The target was the phage gp6-like head-tail connector protein from Sediminispirochaeta smaragdinae.

Target sequence: MNNLTTWEAVKKRLDLEESQENEAESLIAVASRRAETYTSRKLSADDHVVILSGTGSRTLQLPQYPILSVTGVWFDTYGVFDTGTELTEYTRDDETGRLFRRSCWVRGFRNIKVSYRAGYEEGSIPEDLEESVIQLVGYWLGSQGISWLDKGNALSGEYQTMYVGVMDLPFQVRNVWDAYREVSV

Starting minibinder: SAKEIIEALEIVQDYIDYYIQQYKEEKLNPEDADEEEIEYLERILEELTRIFNRLLPMALRAMSQ

Predicted structure:
Amino acid sequence: MNNLTTWEAVKKRLDLEESQENEAESLIAVASRRAETYTSRKLSADDHVVILSGTGSRTLQLPQYPILSVTGVWFDTYGVFDTGTELTEYTRDDETGRLFRRSCWVRGFRNIKVSYRAGYEEGSIPEDLEESVIQLVGYWLGSQGISWLDKGNALSGEYQTMYVGVMDLPFQVRNVWDAYREVSV
Amino acid sequence: SAKEIIEALEIVQDYIDYYIQQYKEEKLNPEDADEEEIEYLERILEELTRIFNRLLPMALRAMSQ
């Protein structure tokens, strides 16, 4: 599990003591996972293999992005991929996680396999995303276990992603994480 | 202890992430979607999130002591 910030960054930003390192590292891990849960993305860079259903259109959305590299794309009508055909005619929009194919992605059920690396590498985590995680850790440390829930409207499902509607987040953090939510196709 | 409560939070987050992935897989192919399974996944995600929200303040209080 890769974190979205470091103890060193948190210590410096929040002016923490060395004695707080173990607890802060635990909170960094928790906050980093909350960001990935909220956005429905694996934000830290990793290798992924996904089987997708062809759209019949020129665009295929990968679930993780930005794209760092693509190892391969394969087509198999039956979705077994033991004898599938490698597809090489496509371009990629790394920032949006889209693969574009002029001849279209053959419509089908789980007939396209993609092996790729995506996410933000260490040292390349966007500054606003890293700061949001640091701010959340600081918010938690400052609360000393006092839970401050927003009014019901914000927690009553006004979020488009229903599973995160009960998270207790500062507005600054929520605004940043909203910008990183997964794209639906 | 704070460490033990944090370990419990990590376990709860593991279950939340697992069931979110199951939910996404059910929604990915709407022709094969099982609406009863979707409702089940929504309920278990709500319960797991509630447990997380109860454990986190406990961990924070334990760290401040």
């Amino acid at each position: 599990m890769n974190n979205l910030t470091t103890w060193e960054a948190v210590k410096k930003r929040l002016d923490l003591e060395e004695s707080q390192e173990n607890e802060a590292e635990s909170l960094i891990a928790v906050a980093s996972r909350r960001a990935e849960t909220y956005t429905s993305r694996k934000l830290s860079a990793d290798d992924h293999v996904v089987i997708l259903s062809g759209t019949g259109s020129r665009t295929l959305q990968l679930p993780q992005y930005p794209i760092l590299s693509v190892t391969g794309v394969w087509f198999d009508t039956y979705g077994v991929f033991d004898t599938g055909t490698e597809l090489t005619e496509y371009t990629r929009d790394d920032e949006t996680g889209r693969l574009f194919r002029r001849s279209c992605w053959v419509r089908g059920f789980r007939n396209i396999k993609v092996s790729y690396r995506a996410g933000y590498e260490e040292g390349s985590i966007p500054e606003d995303l890293e700061e949001s995680v640091i701010q959340l850790v600081g918010y938690w440390l400052g609360s000393q276990g006092i839970s401050w829930l927003d009014k019901g409207n914000a927690l009553s499902g006004e979020y488009q992603t229903m599973y995160v509607g009960v998270m207790d987040l500062p507005f600054q953090v929520r605004n940043v994480w909203d910008a990183y939510r997964e794209v639906s196709v | 202890s704070a460490k033990e409560i944090i370990e419990a939070l990590e376990i709860v987050q593991d279950y939340i992430d697992y069931y979110i992935q199951q939910y996404k897989e059910e929604k990915l192919n709407p022709e094969d979607a099982d609406e009863e399974e979707i409702e089940y996944l929504e309920r278990i995600l709500e319960e797991l999130t509630r447990i997380f929200n109860r454990l986190l303040p406990m961990a924070l209080r334990a760290m401040s002591q």

Every structure and binding outcome below was predicted by computer, and none was measured in an experiment.

## Variant 1: Leu56Tyr

In our computational screen, Leu56Tyr was predicted to weaken binding greatly. Leu56, on the binder's second helix, had rested against target Trp140, whereas the variant had no reliable placement. A larger, hydroxyl-bearing ring probably fitted this nonpolar spot poorly. The starting design remained the incumbent, the best design so far.

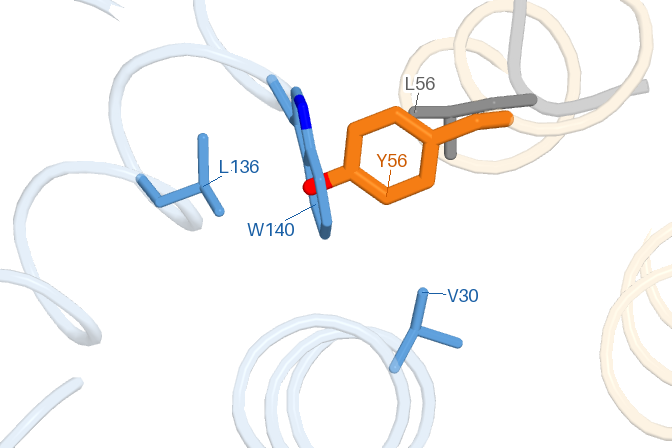
Leu56Tyr overlaid on the earlier pose near target Val30, Leu136 and Trp140, with the old side chain gray, the new one orange and target residues blue. Each close-up shows one of several predicted models, with close polar atoms joined by dashes; the text follows the consensus of the predictions, so the two can differ.

## Variant 2: Leu60Thr

Were Leu60Thr adopted, the model predicted, the target would be held far more weakly. One helical turn beyond position 56, Leu60 had nestled among target Leu27, Trp140 and Gly145. Shorter and more polar, threonine likely left that space underfilled, and no dependable complex emerged.

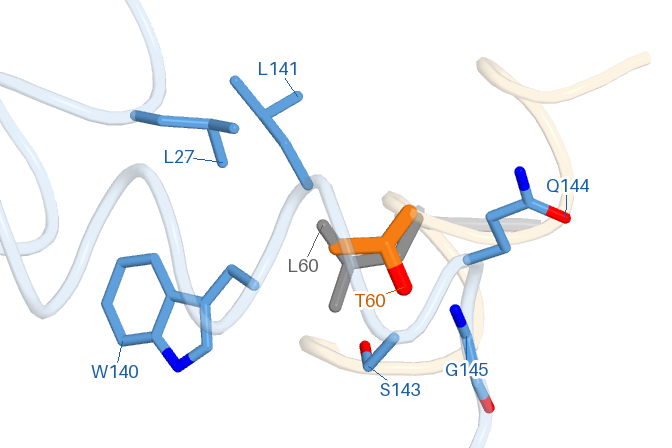
Leu60Thr overlaid on the earlier pose near target Leu27, Trp140 and Gly145.

## Variant 3: Asp17Gln

With Asp17Gln, the binder was expected to bind about as before. Asp17, on the first helix, had formed a salt bridge with target Arg33 and a hydrogen bond with target Thr37. Neutral glutamine bonded to target Glu36 instead. The binder shifted, losing its Asp14 salt bridge but gaining hydrogen bonds from Gln13 and Lys24 to the target backbone, which may have compensated. The incumbent stayed.

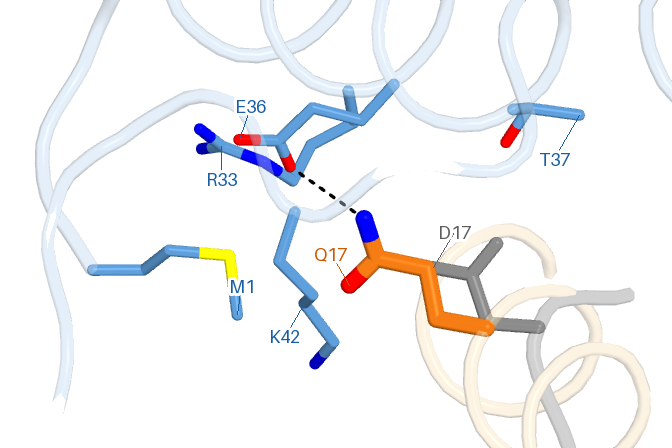
Asp17Gln beside target Arg33, Glu36 and Thr37.

## Variant 4: Ile20Val/Asn29Gly

Ile20Val/Asn29Gly was predicted to weaken binding sharply. Binder Ile20 had leaned on target Tyr163, while Asn29, in the binder's loop, had no lasting contact. The variant could not be placed with certainty. Valine's shorter reach or glycine's flexibility could have been responsible.

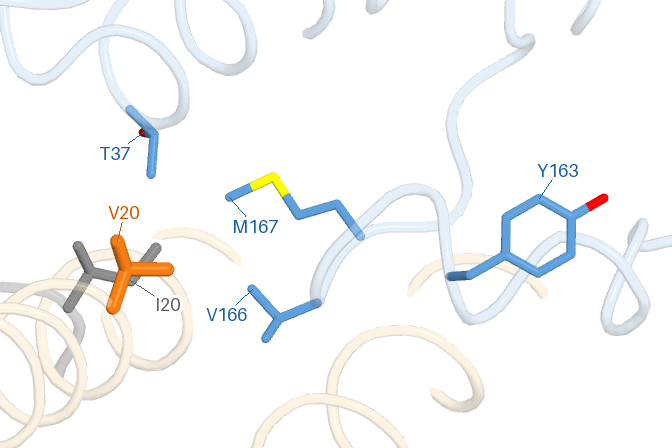
Ile20Val near target Thr37 and Tyr163.

## Variant 5: Ile6Val/Phe52Met

Adopting Ile6Val/Phe52Met would, by prediction, loosen the hold on the target considerably. Binder Ile6 had touched target Ser26, and binder Phe52 had lain against target Arg34. One replacement trimmed a side chain and the other removed a flat ring, so either might explain why no clear binding mode remained.

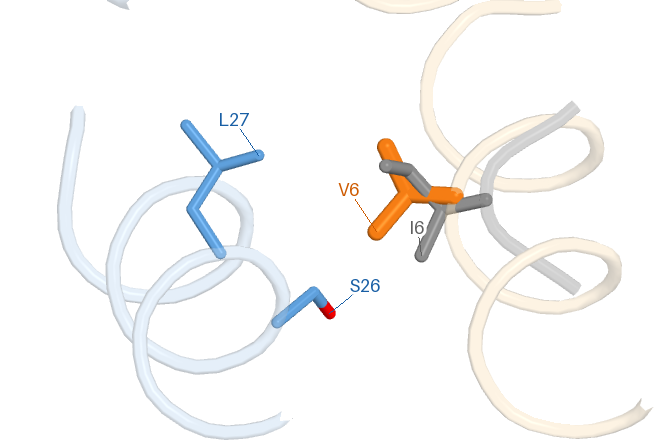
Ile6Val near target Ser26 and Leu27.

## Variant 6: Ile20Thr/Leu56Gly

Carrying Ile20Thr/Leu56Gly, the binder was computed to bind much less readily, with no trustworthy pose. The replacements stripped nonpolar bulk from side chains that had met target Tyr163 and Trp140, respectively. Glycine also tends to destabilize helices, but the two effects could not be separated.

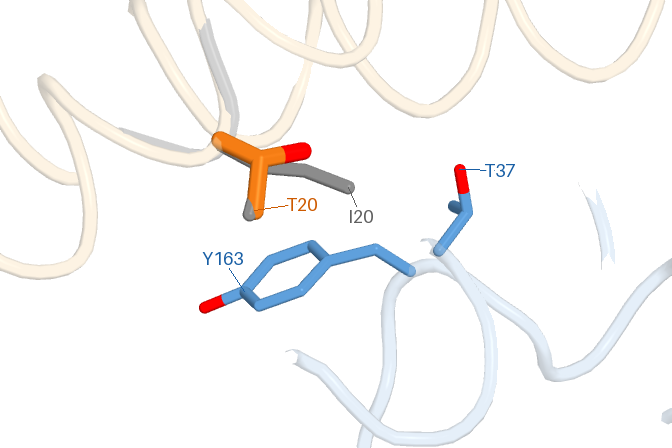
Ile20Thr overlaid on the earlier pose near target Thr37 and Tyr163.

## Variant 7: Ser64Asn

In the screen, Ser64Asn was predicted to weaken binding. Ser64, at the end of the second helix, had sat against target Gln144. The variant's position was uncertain, perhaps because the larger amide crowded this target loop.

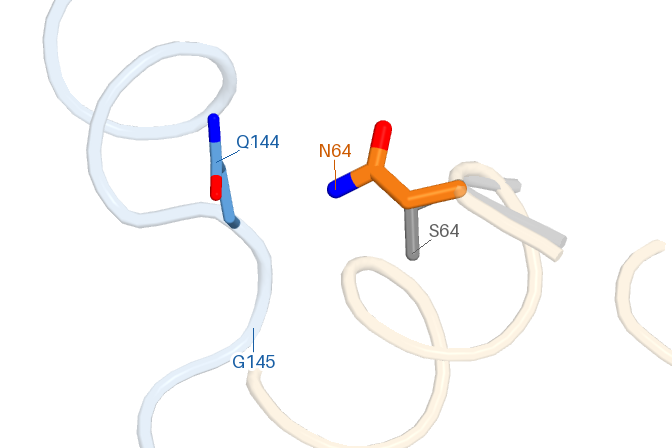
Ser64Asn beside target Gln144 and Gly145.

## Variant 8: Met63Tyr

Were Met63Tyr adopted, the modelled grip on the target would be far weaker. Binder Met63 had lain along target Glu23 and Leu27. A flexible methionine can follow a helix surface in ways a rigid ring cannot, which may be why the variant found no convincing placement.

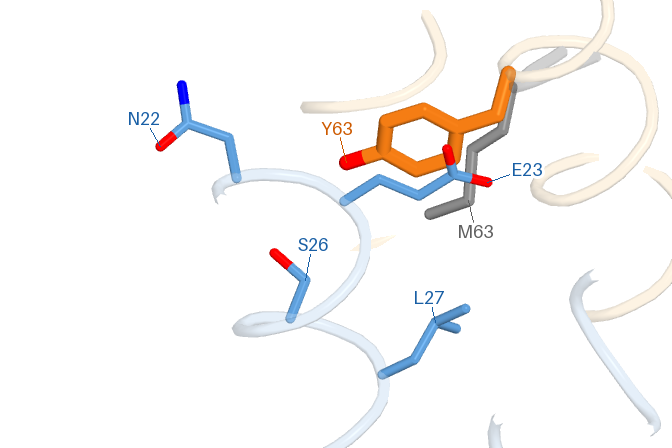
Met63Tyr near target Glu23, Ser26 and Leu27.

## Variant 9: Glu42Arg/Pro57Phe

With Glu42Arg/Pro57Phe, predicted binding was essentially as before. On the second helix, Glu42 had only grazed target Met162, and Pro57 had touched target Gly145. The binder shifted, and neither new side chain kept a regular contact. Little seemed to have been lost or gained, and the starting design remained the incumbent.

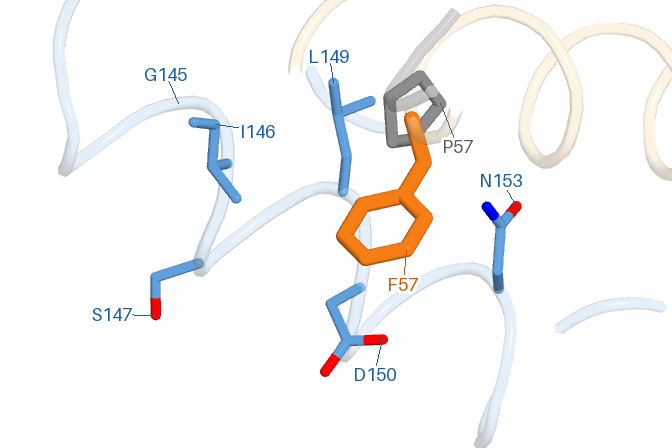
Pro57Phe near target Gly145, Ile146 and Ser147.

## Variant 10: Glu46Ala/Thr49Asn

Glu46Ala/Thr49Asn was predicted to strengthen binding greatly. Binder Glu46 had made no persistent contact, but in the shifted pose Ala46 settled against target Tyr163. Binder Asn49 kept threonine's contact with target Val166 and added a hydrogen bond to target Arg34.

A small nonpolar side chain plausibly let the helix approach the tyrosine, while asparagine's amide oxygen offered arginine a natural partner. Neither replacement was tried alone, so they shared the credit. This variant became the incumbent.

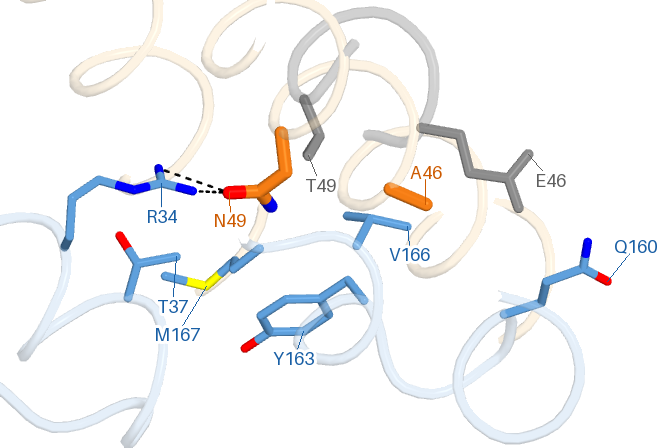
Glu46Ala/Thr49Asn with target Arg34, Tyr163 and Val166.

## Variant 11: Phe52Asn/Met63Phe

Adopting Phe52Asn/Met63Phe was expected to leave the target much more weakly held. Binder Phe52 had covered target Val30 and Arg34, whereas asparagine merely brushed Arg34. Binder Phe63 still met target Glu23 but exchanged Leu27 for Ser26.

The binder moved, and despite new contacts elsewhere, its Ile20 and Leu45 left target Tyr163 and its Asn49 lost the bond to target Arg34. Either replacement could have started this rearrangement.

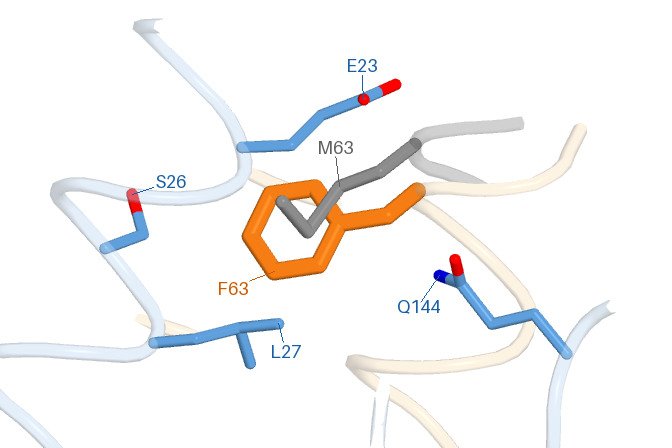
Met63Phe beside target Glu23, Ser26 and Leu27.

## Variant 12: Ile20Tyr

Bearing Ile20Tyr, the binder was predicted to bind less readily. Isoleucine had fitted against target Thr37 and Tyr163. Tyrosine kept the latter contact but traded Thr37 for a hydrogen bond to target Ser40, and binder Gln13 also gained hydrogen bonds. These additions apparently did not repay the shift in pose that accompanied the larger ring.

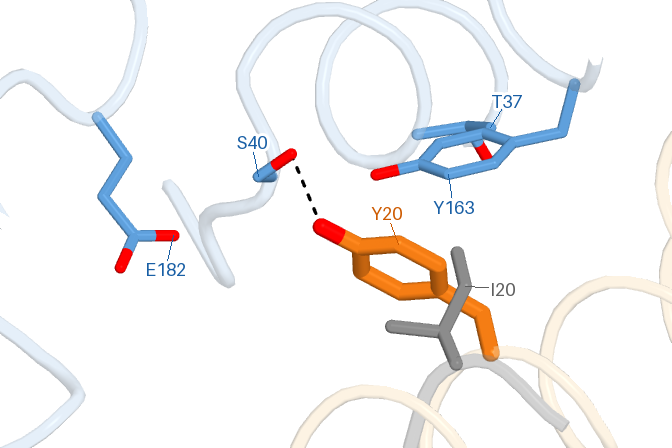
Ile20Tyr with target Thr37, Ser40 and Tyr163.

## Variant 13: Glu42Trp/Arg61Phe

In the screen, Glu42Trp/Arg61Phe was predicted to weaken binding severely, leaving no credible pose. In the incumbent, Glu42 had only skimmed target Thr161 and Tyr163, and Arg61 had skimmed target Gln144. Both replacements swapped a charge for a bulky aromatic ring, but such faint contacts did not explain so large a loss.

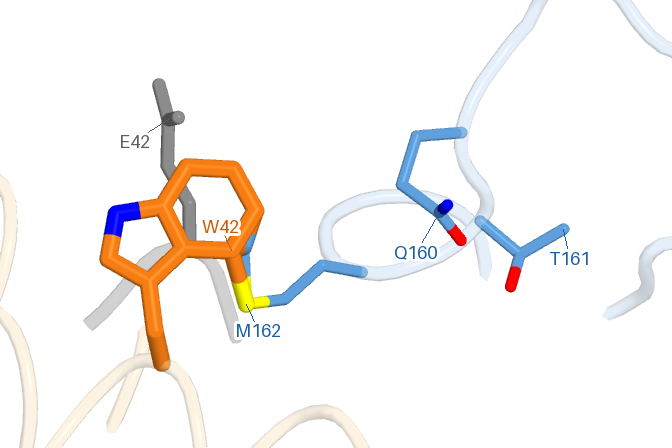
Glu42Trp near target Gln160, Thr161 and Met162.

## Variant 14: Leu60Glu

Were Leu60Glu adopted, the target would be held far more weakly, according to the model. Binder Leu60 had sat against target Leu27 and Trp140, where burying a carboxylate would be costly. As with threonine, no reliable complex formed, suggesting that this site needed a nonpolar side chain.

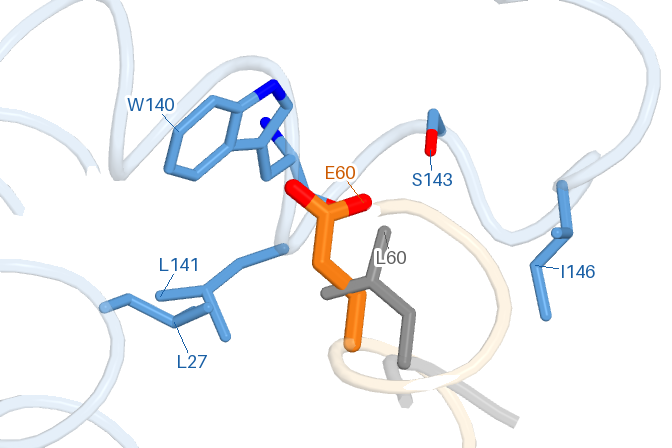
Leu60Glu overlaid on the earlier pose near target Leu27, Trp140 and Leu141.

## Variant 15: Pro57Leu

With Pro57Leu, the binder was predicted to bind more readily. Proline had scarcely reached target Ser147, while leucine lay along target Gly145, Ile146 and Ser147. Binder Gln13 also gained hydrogen bonds to target Arg34 and Thr37, and binder Asn53 met target Asp168.

Removing proline may have steadied the helix. Phenylalanine had brought no gain in an earlier, paired variant, however, so leucine's fit to the loop probably mattered too. This became the incumbent, with Ala46 and Asn49 retained.

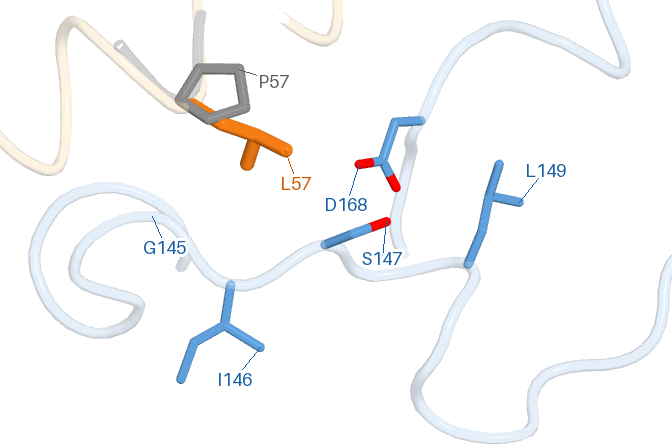
Pro57Leu with target Gly145, Ile146 and Ser147.

## Variant 16: Glu42Val

Glu42Val was predicted to weaken binding markedly. By now binder Glu42 rested on target Met162 and hydrogen-bonded to the backbone of target Tyr163. Valine, whose side chain cannot make that bond, touched target Tyr159 instead, and binder Asn49, Asn53 and Arg61 also lost contacts. Glutamate seemed to have acquired a role it lacked when arginine was tolerated here.

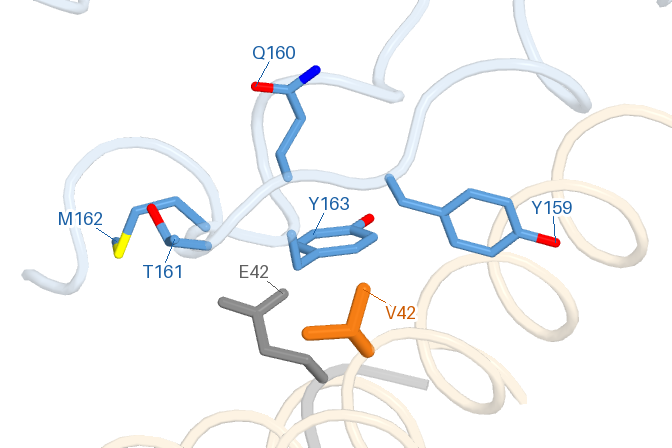
Glu42Val near target Tyr159, Met162 and Tyr163.

## Variant 17: Asn53Met/Leu57Ala

Adopting Asn53Met/Leu57Ala would greatly weaken the predicted hold on the target. Binder Asn53 had hydrogen-bonded to the backbone of target Val166 and Asp168, whereas methionine made only glancing contacts. Binder Ala57 touched target Leu149 instead of the stretch from Gly145 to Ser147. Losing either the amide's bonds or leucine's coverage could have been costly.

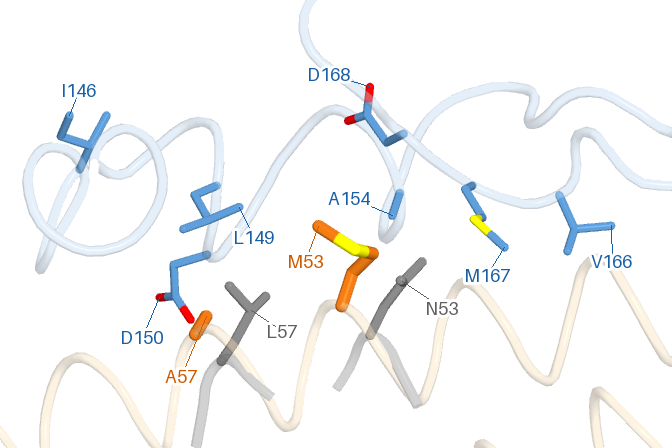
Asn53Met/Leu57Ala near target Ile146, Leu149, Val166 and Asp168.

## Variant 18: Asp14Tyr

With Asp14Tyr, the binder was computed to bind far less readily. Asp14 had formed a salt bridge with target Arg33, and tyrosine found no lasting partner. As the binder shifted, its Asp17 also left Arg33, and its Ile20 and Glu42 lost contacts. Asp17Gln had shed both salt bridges without penalty in the starting design, so the wider disruption may have mattered as much as the charge.

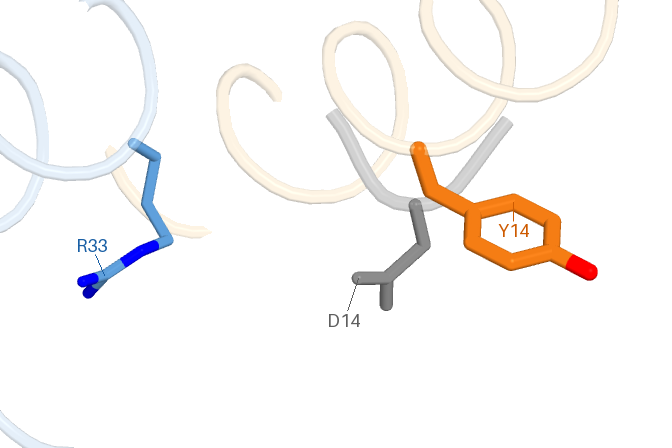
Asp14Tyr beside target Arg33.

## What the predictions favored

The best design overall carried Glu46Ala/Thr49Asn/Pro57Leu. It was predicted to bind far better than the starting design, through a well-defined interface.

Final minibinder: SAKEIIEALEIVQDYIDYYIQQYKEEKLNPEDADEEEIEYLERILAELNRIFNRLLLMALRAMSQ

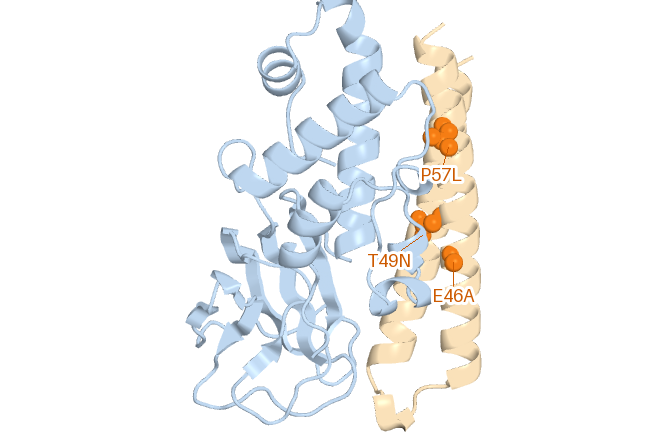
The final complex, with the target pale blue, the binder pale orange and the side chains that differ from the start shown as orange spheres.

The predictions favored medium-sized nonpolar side chains along the binder's second helix: Leu56 and Leu60 at target Trp140, Leu57 on the target loop around Ile146, and Met63 at target Leu27. They also favored retaining binder Phe52 over target Val30 and Arg34, and a small Ser64 by target Gln144. Target Tyr163 was best met by binder Ile20, Tyr23 and Leu45, with alanine nearby at position 46.

Polar binder residues were favored where they had specific partners. Asp14 and Asp17 paired with target Arg33, Lys24 with target Glu182, and Gln13 and Asn49 with target Arg34, while Glu42, Asn53 and Arg61 bonded to the target's loop backbone.

The predictions argued against polar side chains at binder position 60, tyrosine at 14, 20, 56 or 63, and valine at 42. A new contact was seldom worth having when it displaced those already in place.